Scientist: Which surface of this Thermoplasmatales archaeon thioredoxin family protein does the nanobody cover?
The target sequence is MKLCVVLNGGLQSCCSVYPPELVKEIVGDWTEGMWNLEVIDAKSEEWKADKLASPAIKYFGEYAYPFIYIDDILITIGHFPSSSKFIAFLLQDEIKGISKDEIEELASSYGFTIDNKTKD
The starting nanobody is QVQLQESGGGLVQAGGSLRLSCAASGHSIDRYAMGWFRQAPGKEREFVGAISSFLGDTSYADSVKDRFTISRDNAKNTVYLEMNNLKPEDTAVYYCAARLLFGGWGSESEAYNYWGQGTQVTVSS

Predicted complex (target, then binder):
Amino acid sequence: MKLCVVLNGGLQSCCSVYPPELVKEIVGDWTEGMWNLEVIDAKSEEWKADKLASPAIKYFGEYAYPFIYIDDILITIGHFPSSSKFIAFLLQDEIKGISKDEIEELASSYGFTIDNKTKD
Amino acid sequence: QVQLQESGGGLVQAGGSLRLSCAASGHSIDRYAMGWFRQAPGKEREFVGAISSFLGDTSYADSVKDRFTISRDNAKNTVYLEMNNLKPEDTAVYYCAARLLFGGWGSESEAYNYWGQGTQVTVSS
């Protein structure tokens, strides 16, 4: 199984910035090396957003990162769970990705509309 | 969705200490980054500090650094602001806030989509 974390200038956790190599070390320790871990930094590497990540970036800009993929399925945007929740999520038998509807629901909670209108 | 309620405000002498609590209901706060903001009369709301859901790291405004501490207790669904060595300029209404997306900086108030009603802190000289 493959775990991919996509960052934008490292992991900015609201409070600190973690360089990609440190993120790889931390997540590697949490998963005990059980997964093929890839950490991509979109600011320093070429990375093309897929059909779910592209609208997330349009809605949220920098807040859309990090993106987390398991076997190329987008699992979360803009969030890195606690170690215990992250590990529990990774141990699930079936991988449930985030849907376009869930991304649009998140945009609504921030006051965006589907028309991508900004607040006056 | 998430409802936030601050408590623990009150009147305290300069140099004193006070602990604010922010109780959340509706959803678990364990995925949220949490922030504290304050607003004094006639001033704009200002950032006090934030705590992330990633490793529990924190950031603080320069004016409160080394005096204020944020902690969270996910089991109690509560965030705390411990304030020490209080000064008259700390007098304000203190607000707890939660954000679903934690990218960017904790000081960016537009990133917080849930806010509490506030609790008054008054520091007398």

Colleague: It covers the target's loop from L11 to Y18, the stretch from G78 to F80, and nearby helix residues including I26, W30, Y63 and Y110, mainly through CDR2 and CDR3. Numbering is sequential along each chain, with no antibody scheme. Every structure and effect here is a prediction, unconfirmed by experiment.

Scientist: With the starting nanobody as the reference, what does F54W/W105Y/E108L do?

Colleague: The modelled interaction gets weaker. In CDR2, W54 keeps the target's hydrophobic L11, I26, W30 and F80 but loses S13 and Y18. In CDR3, Y105 only grazes the target, and leucine cannot replace E108's hydrogen bond to target Y63. Any of these losses could contribute.

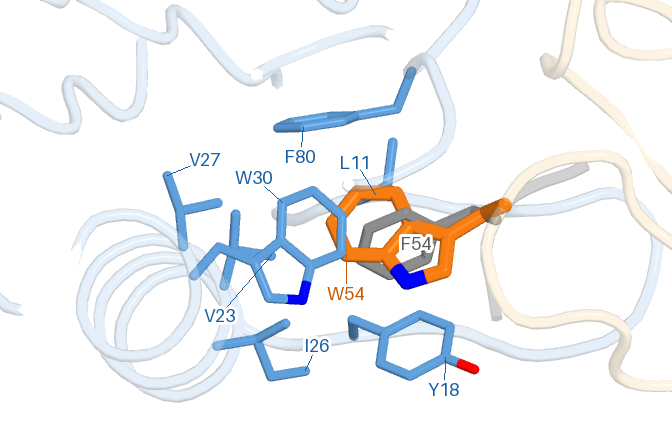
F54W beside target L11, Y18, I26, W30 and F80, with the old side chain gray, the new one orange and target residues blue. In every panel, a dashed line is a polar contact in that particular model; the description keeps to bonds found in a majority of the models.

Scientist: What about R99Y/G106L, both in CDR3?

Colleague: That mutant scores far below the reference, with no reliable placement on the target. R99 has little contact to lose, but G106 makes a backbone hydrogen bond with target C14. A leucine side chain may crowd that close approach.

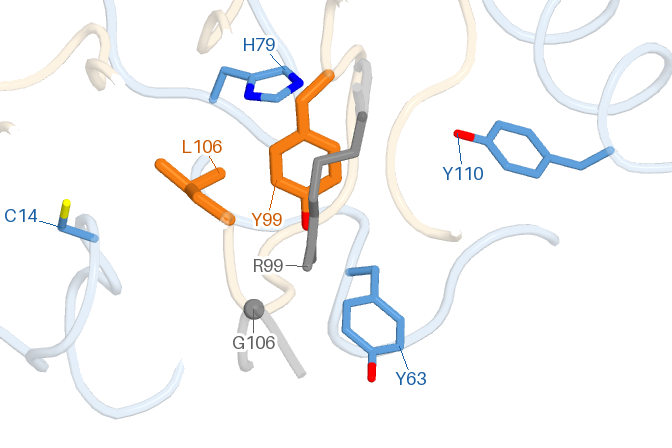
R99Y and G106L near target C14, Y63, H79 and Y110.

Scientist: And D30G/D57F?

Colleague: The predicted interaction is much weaker, and the pose is uncertain. D30, in CDR1, has no consistent contact, whereas D57, in CDR2, hydrogen bonds to target S13, S16 and Y18. A bulky nonpolar ring plausibly fits this polar spot poorly, though the glycine could also matter.

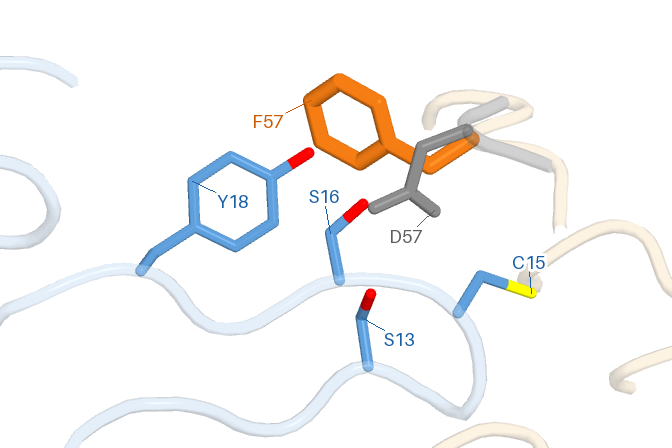
D57F, overlaid on the reference pose, near target S13, C15, S16 and Y18.

Scientist: How does S52V/L101I fare?

Colleague: It falls far below the reference, without a trustworthy pose. S52, in CDR2, sits against target S13, while L101, in CDR3, nestles among target F60, Y63, I77, G78, L106 and Y110. Both replacements branch close to the backbone, which may be awkward in snug sites.

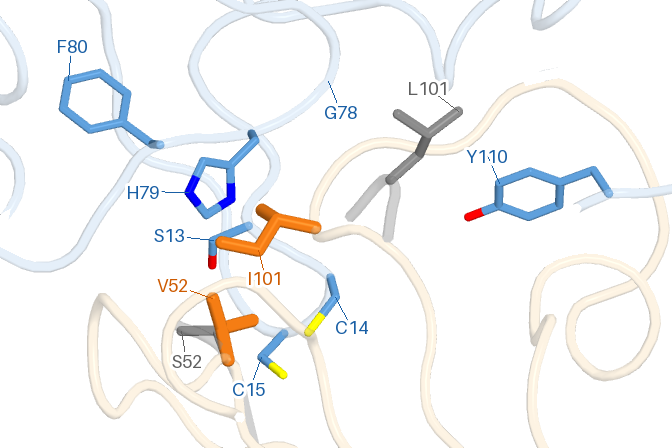
S52V and L101I, overlaid on the reference pose, near target S13, C14, G78 and Y110.

Scientist: What happens with R31F/F102N?

Colleague: The modelled interaction weakens sharply, and no dependable complex emerges. R31, in CDR1, just brushes target H79. F102, in CDR3, lies against target S13, P66, G78, H79 and F80, so a short polar asparagine probably fills that pocket badly.

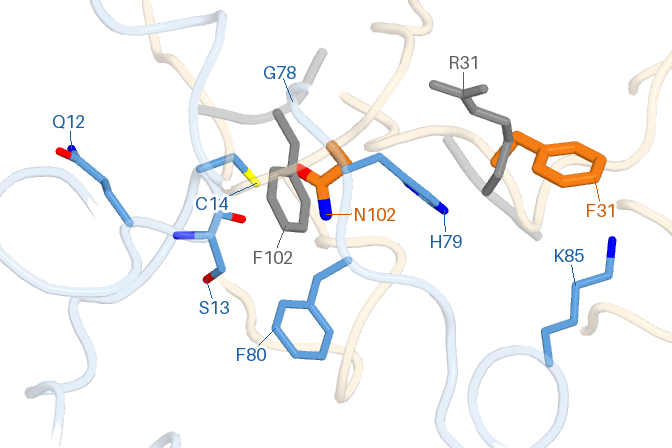
R31F and F102N, overlaid on the reference pose, near target S13, G78, H79 and F80.

Scientist: And I51L/S52V, side by side in CDR2?

Colleague: This pair also scores far lower, with its placement unresolved. I51 hardly reaches target C14 and C15. Both mutants containing S52V lose the pose, which suggests that valine suits the space beside target S13 poorly, although it never appears alone.

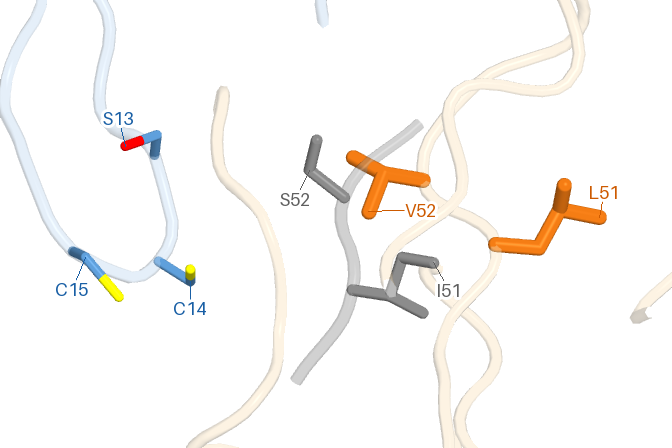
I51L and S52V near target S13, C14 and C15.

Scientist: What does S52D/D57Q give?

Colleague: The modelled interaction gets stronger, and this mutant becomes the reference. D52 hydrogen bonds to target S13 and Y18, where serine only touched S13. Q57 gives up the old aspartate's hydrogen bonds but rests against target S16 and Y18. In effect, the carboxylate moves to a position that may serve those hydroxyls better. Binder D30 also gains a hydrogen bond to target S82.

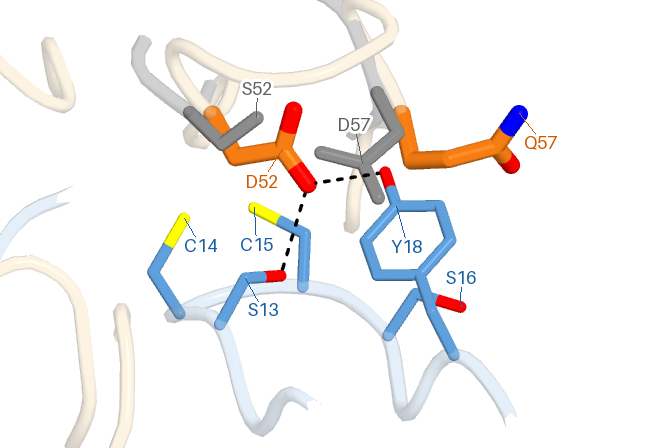
S52D and D57Q beside target S13, C15, S16 and Y18.

Scientist: From there, what about D52N/L100V?

Colleague: It scores far below the new reference and has no convincing pose. Asparagine removes the charge and swaps an acceptor oxygen for a donor group, possibly upsetting the bonds to target S13 and Y18. In CDR3, valine shortens a side chain that touches target L106, so the cause stays open.

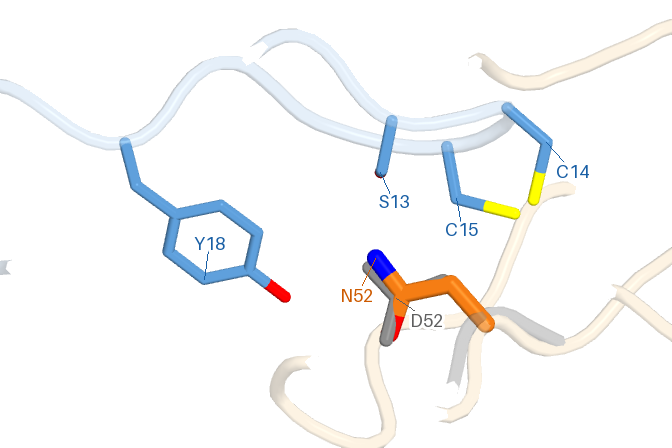
D52N, overlaid on the reference pose, near target S13, C14, C15 and Y18.

Scientist: How about L101F/F102M?

Colleague: This one scores above the reference and replaces it. F101 adds target Y63, which the leucine no longer reaches after the CDR2 changes, but loses target L106 and the backbone hydrogen bond to Y110. M102 keeps most of the pocket contacts and both backbone bonds, to target C14 and G78. A flexible hydrophobic chain seems to serve there in place of a ring.

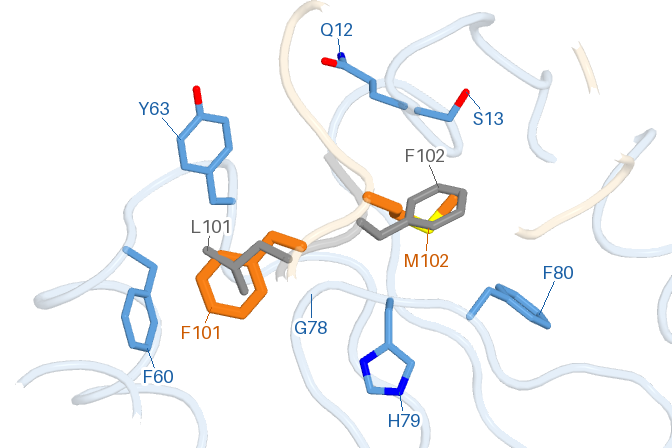
L101F and F102M among target F60, Y63, G78, H79 and F80.

Scientist: And F101L/G103R?

Colleague: The predicted interaction strengthens, so both changes carry forward. The restored leucine regains its backbone bond to target Y110. Where glycine offered almost nothing, R103 lies against target Q12, E62 and Y63, forms a salt bridge with E62 and hydrogen bonds to the N8 backbone. That added reach probably helps, despite the like charge of nearby target K43.

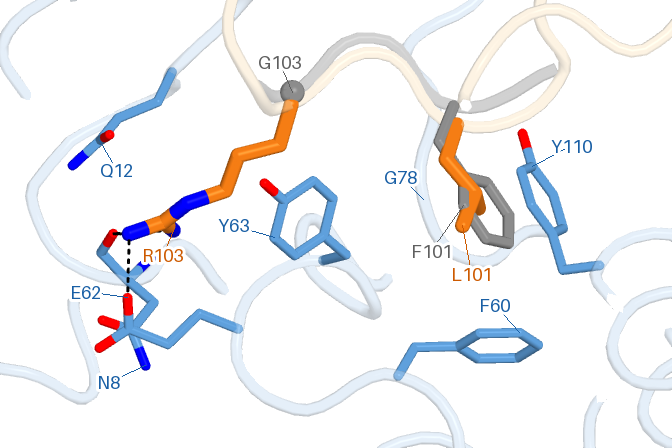
F101L and G103R near target N8, Q12, E62, Y63 and Y110.

Scientist: What comes of M102P/E108N?

Colleague: A much weaker modelled interaction. P102 keeps target H79 and the backbone bond with C14, but loses L11, S13, P66, F80 and the bond with G78. Proline is short and lacks a backbone NH, which could explain both kinds of loss. N108 also drops the hydrogen bond to target Y63.

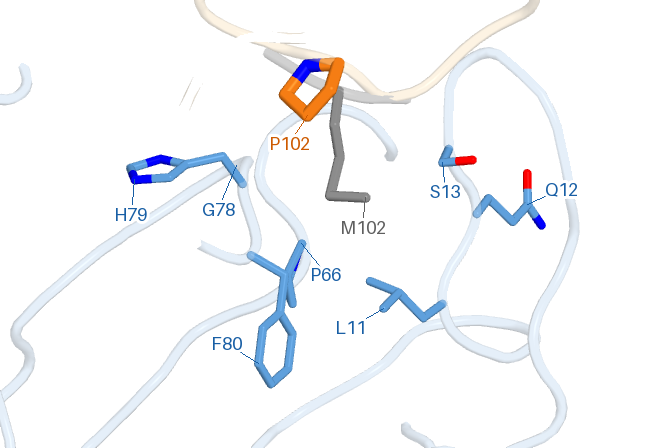
M102P near target L11, S13, P66, G78, H79 and F80.

Scientist: What about R31S/R103Y/N113D?

Colleague: That mutant scores higher and becomes the reference. S31 trades arginine's contact with target H79 for hydrogen bonds to the backbone of F80 and S82. Y103 still covers target Q12, E62 and Y63, shedding the salt bridge and N8 bond but also the possible repulsion from K43. D113, in CDR3, keeps the hydrogen bond to target Y110, and binder F54 gains target V23 and V27. No single change can take the credit.

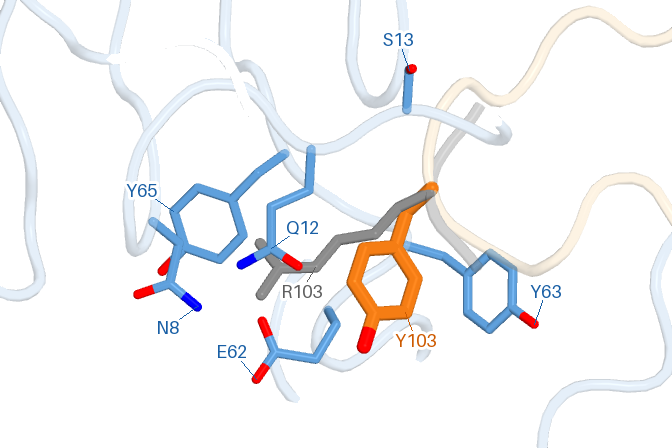
R103Y beside target N8, Q12, E62 and Y63.

Scientist: And S59G/L100V?

Colleague: The modelled interaction gets weaker. Glycine, in CDR2, gives up most of serine's contact with target C15, while V100 still meets target H79, as the leucine now does. Farther off, binder S31 loses both bonds to the target backbone. L100V retains a pose here, which points tentatively to D52N in the earlier pair.

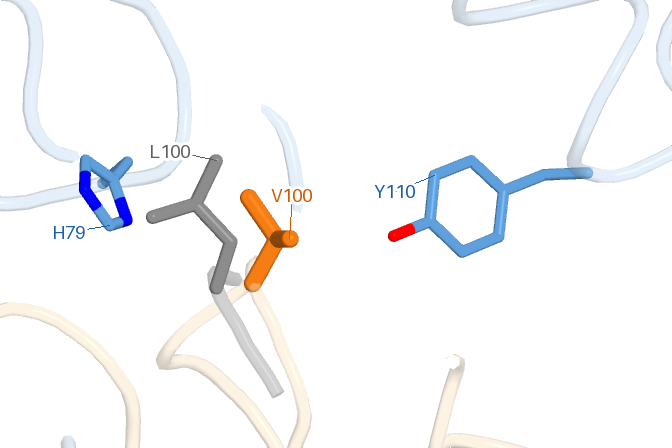
L100V near target H79 and Y110.

Scientist: How does S59W/L101Y/G106F turn out?

Colleague: It scores far below the reference. W59 and F106 touch target C15 and C14, but Y101 leaves target F60, Y63 and Y110 for H79 and L106. Binder D52 loses target C15, and M102 loses L11. Phenylalanine is tolerated at 101, so the hydroxyl or the other two rings may be displacing the loops.

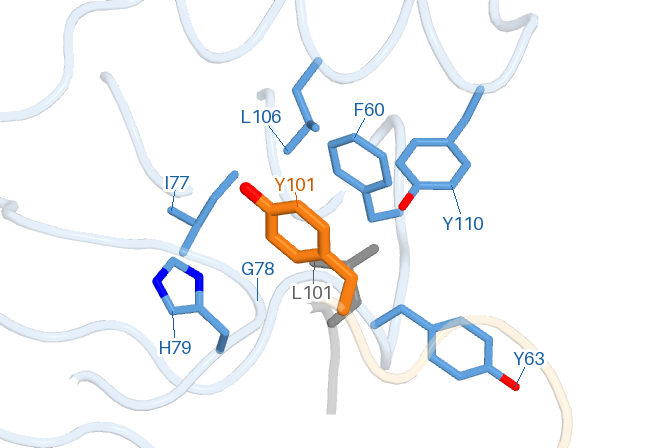
L101Y near target F60, Y63, G78, H79, L106 and Y110.

Scientist: What about A33I/A50D?

Colleague: The predicted interaction weakens greatly. These alanines, in CDR1 and CDR2, only skim target C14. Both replacements press against it, while binder L101 loses target Y63 and M102 loses P66. Extra bulk, or a partly buried charge, probably disturbs the fit around the cysteine.

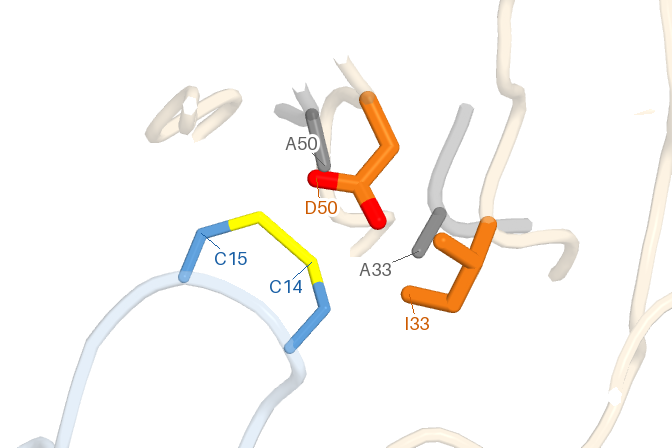
A33I and A50D beside target C14 and C15.

Scientist: Which design comes out best overall?

Colleague: The one carrying R31S/S52D/D57Q/F102M/G103Y/N113D. It scores far above the start, with a confidently predicted interface.
Its sequence is QVQLQESGGGLVQAGGSLRLSCAASGHSIDSYAMGWFRQAPGKEREFVGAIDSFLGQTSYADSVKDRFTISRDNAKNTVYLEMNNLKPEDTAVYYCAARLLMYGWGSESEAYDYWGQGTQVTVSS

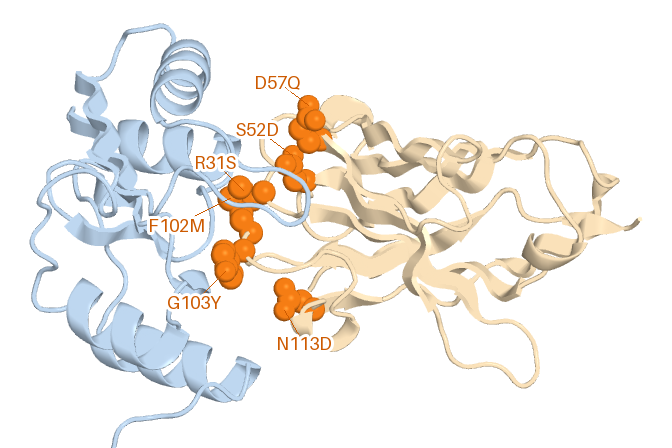
The final complex, with the target pale blue, the binder pale orange and side chains that differ from the start as orange spheres.

Scientist: So what does this target want from a binder?

Colleague: The predictions favor a hydrophobic core: binder F54 against target L11, V23, I26, V27, W30 and F80, L101 against F60, Y63 and Y110, and methionine or phenylalanine at 102, with its backbone bonded to target C14 and G78. Position 103 appears to benefit from a large side chain spanning target Q12, E62 and Y63.

Around that core, they favor polar partners: binder D52 for target S13 and Y18, supported by Q57, S31 for the backbone of F80 and S82, E108 for Y63, and D113 for Y110.

They argue against bulk at binder positions 33, 50, 59 and 106, near the target's cysteine pair, and against valine or asparagine at 52, phenylalanine at 57, and proline or asparagine at 102. Every mutant combines changes, so these preferences for individual positions remain inferences.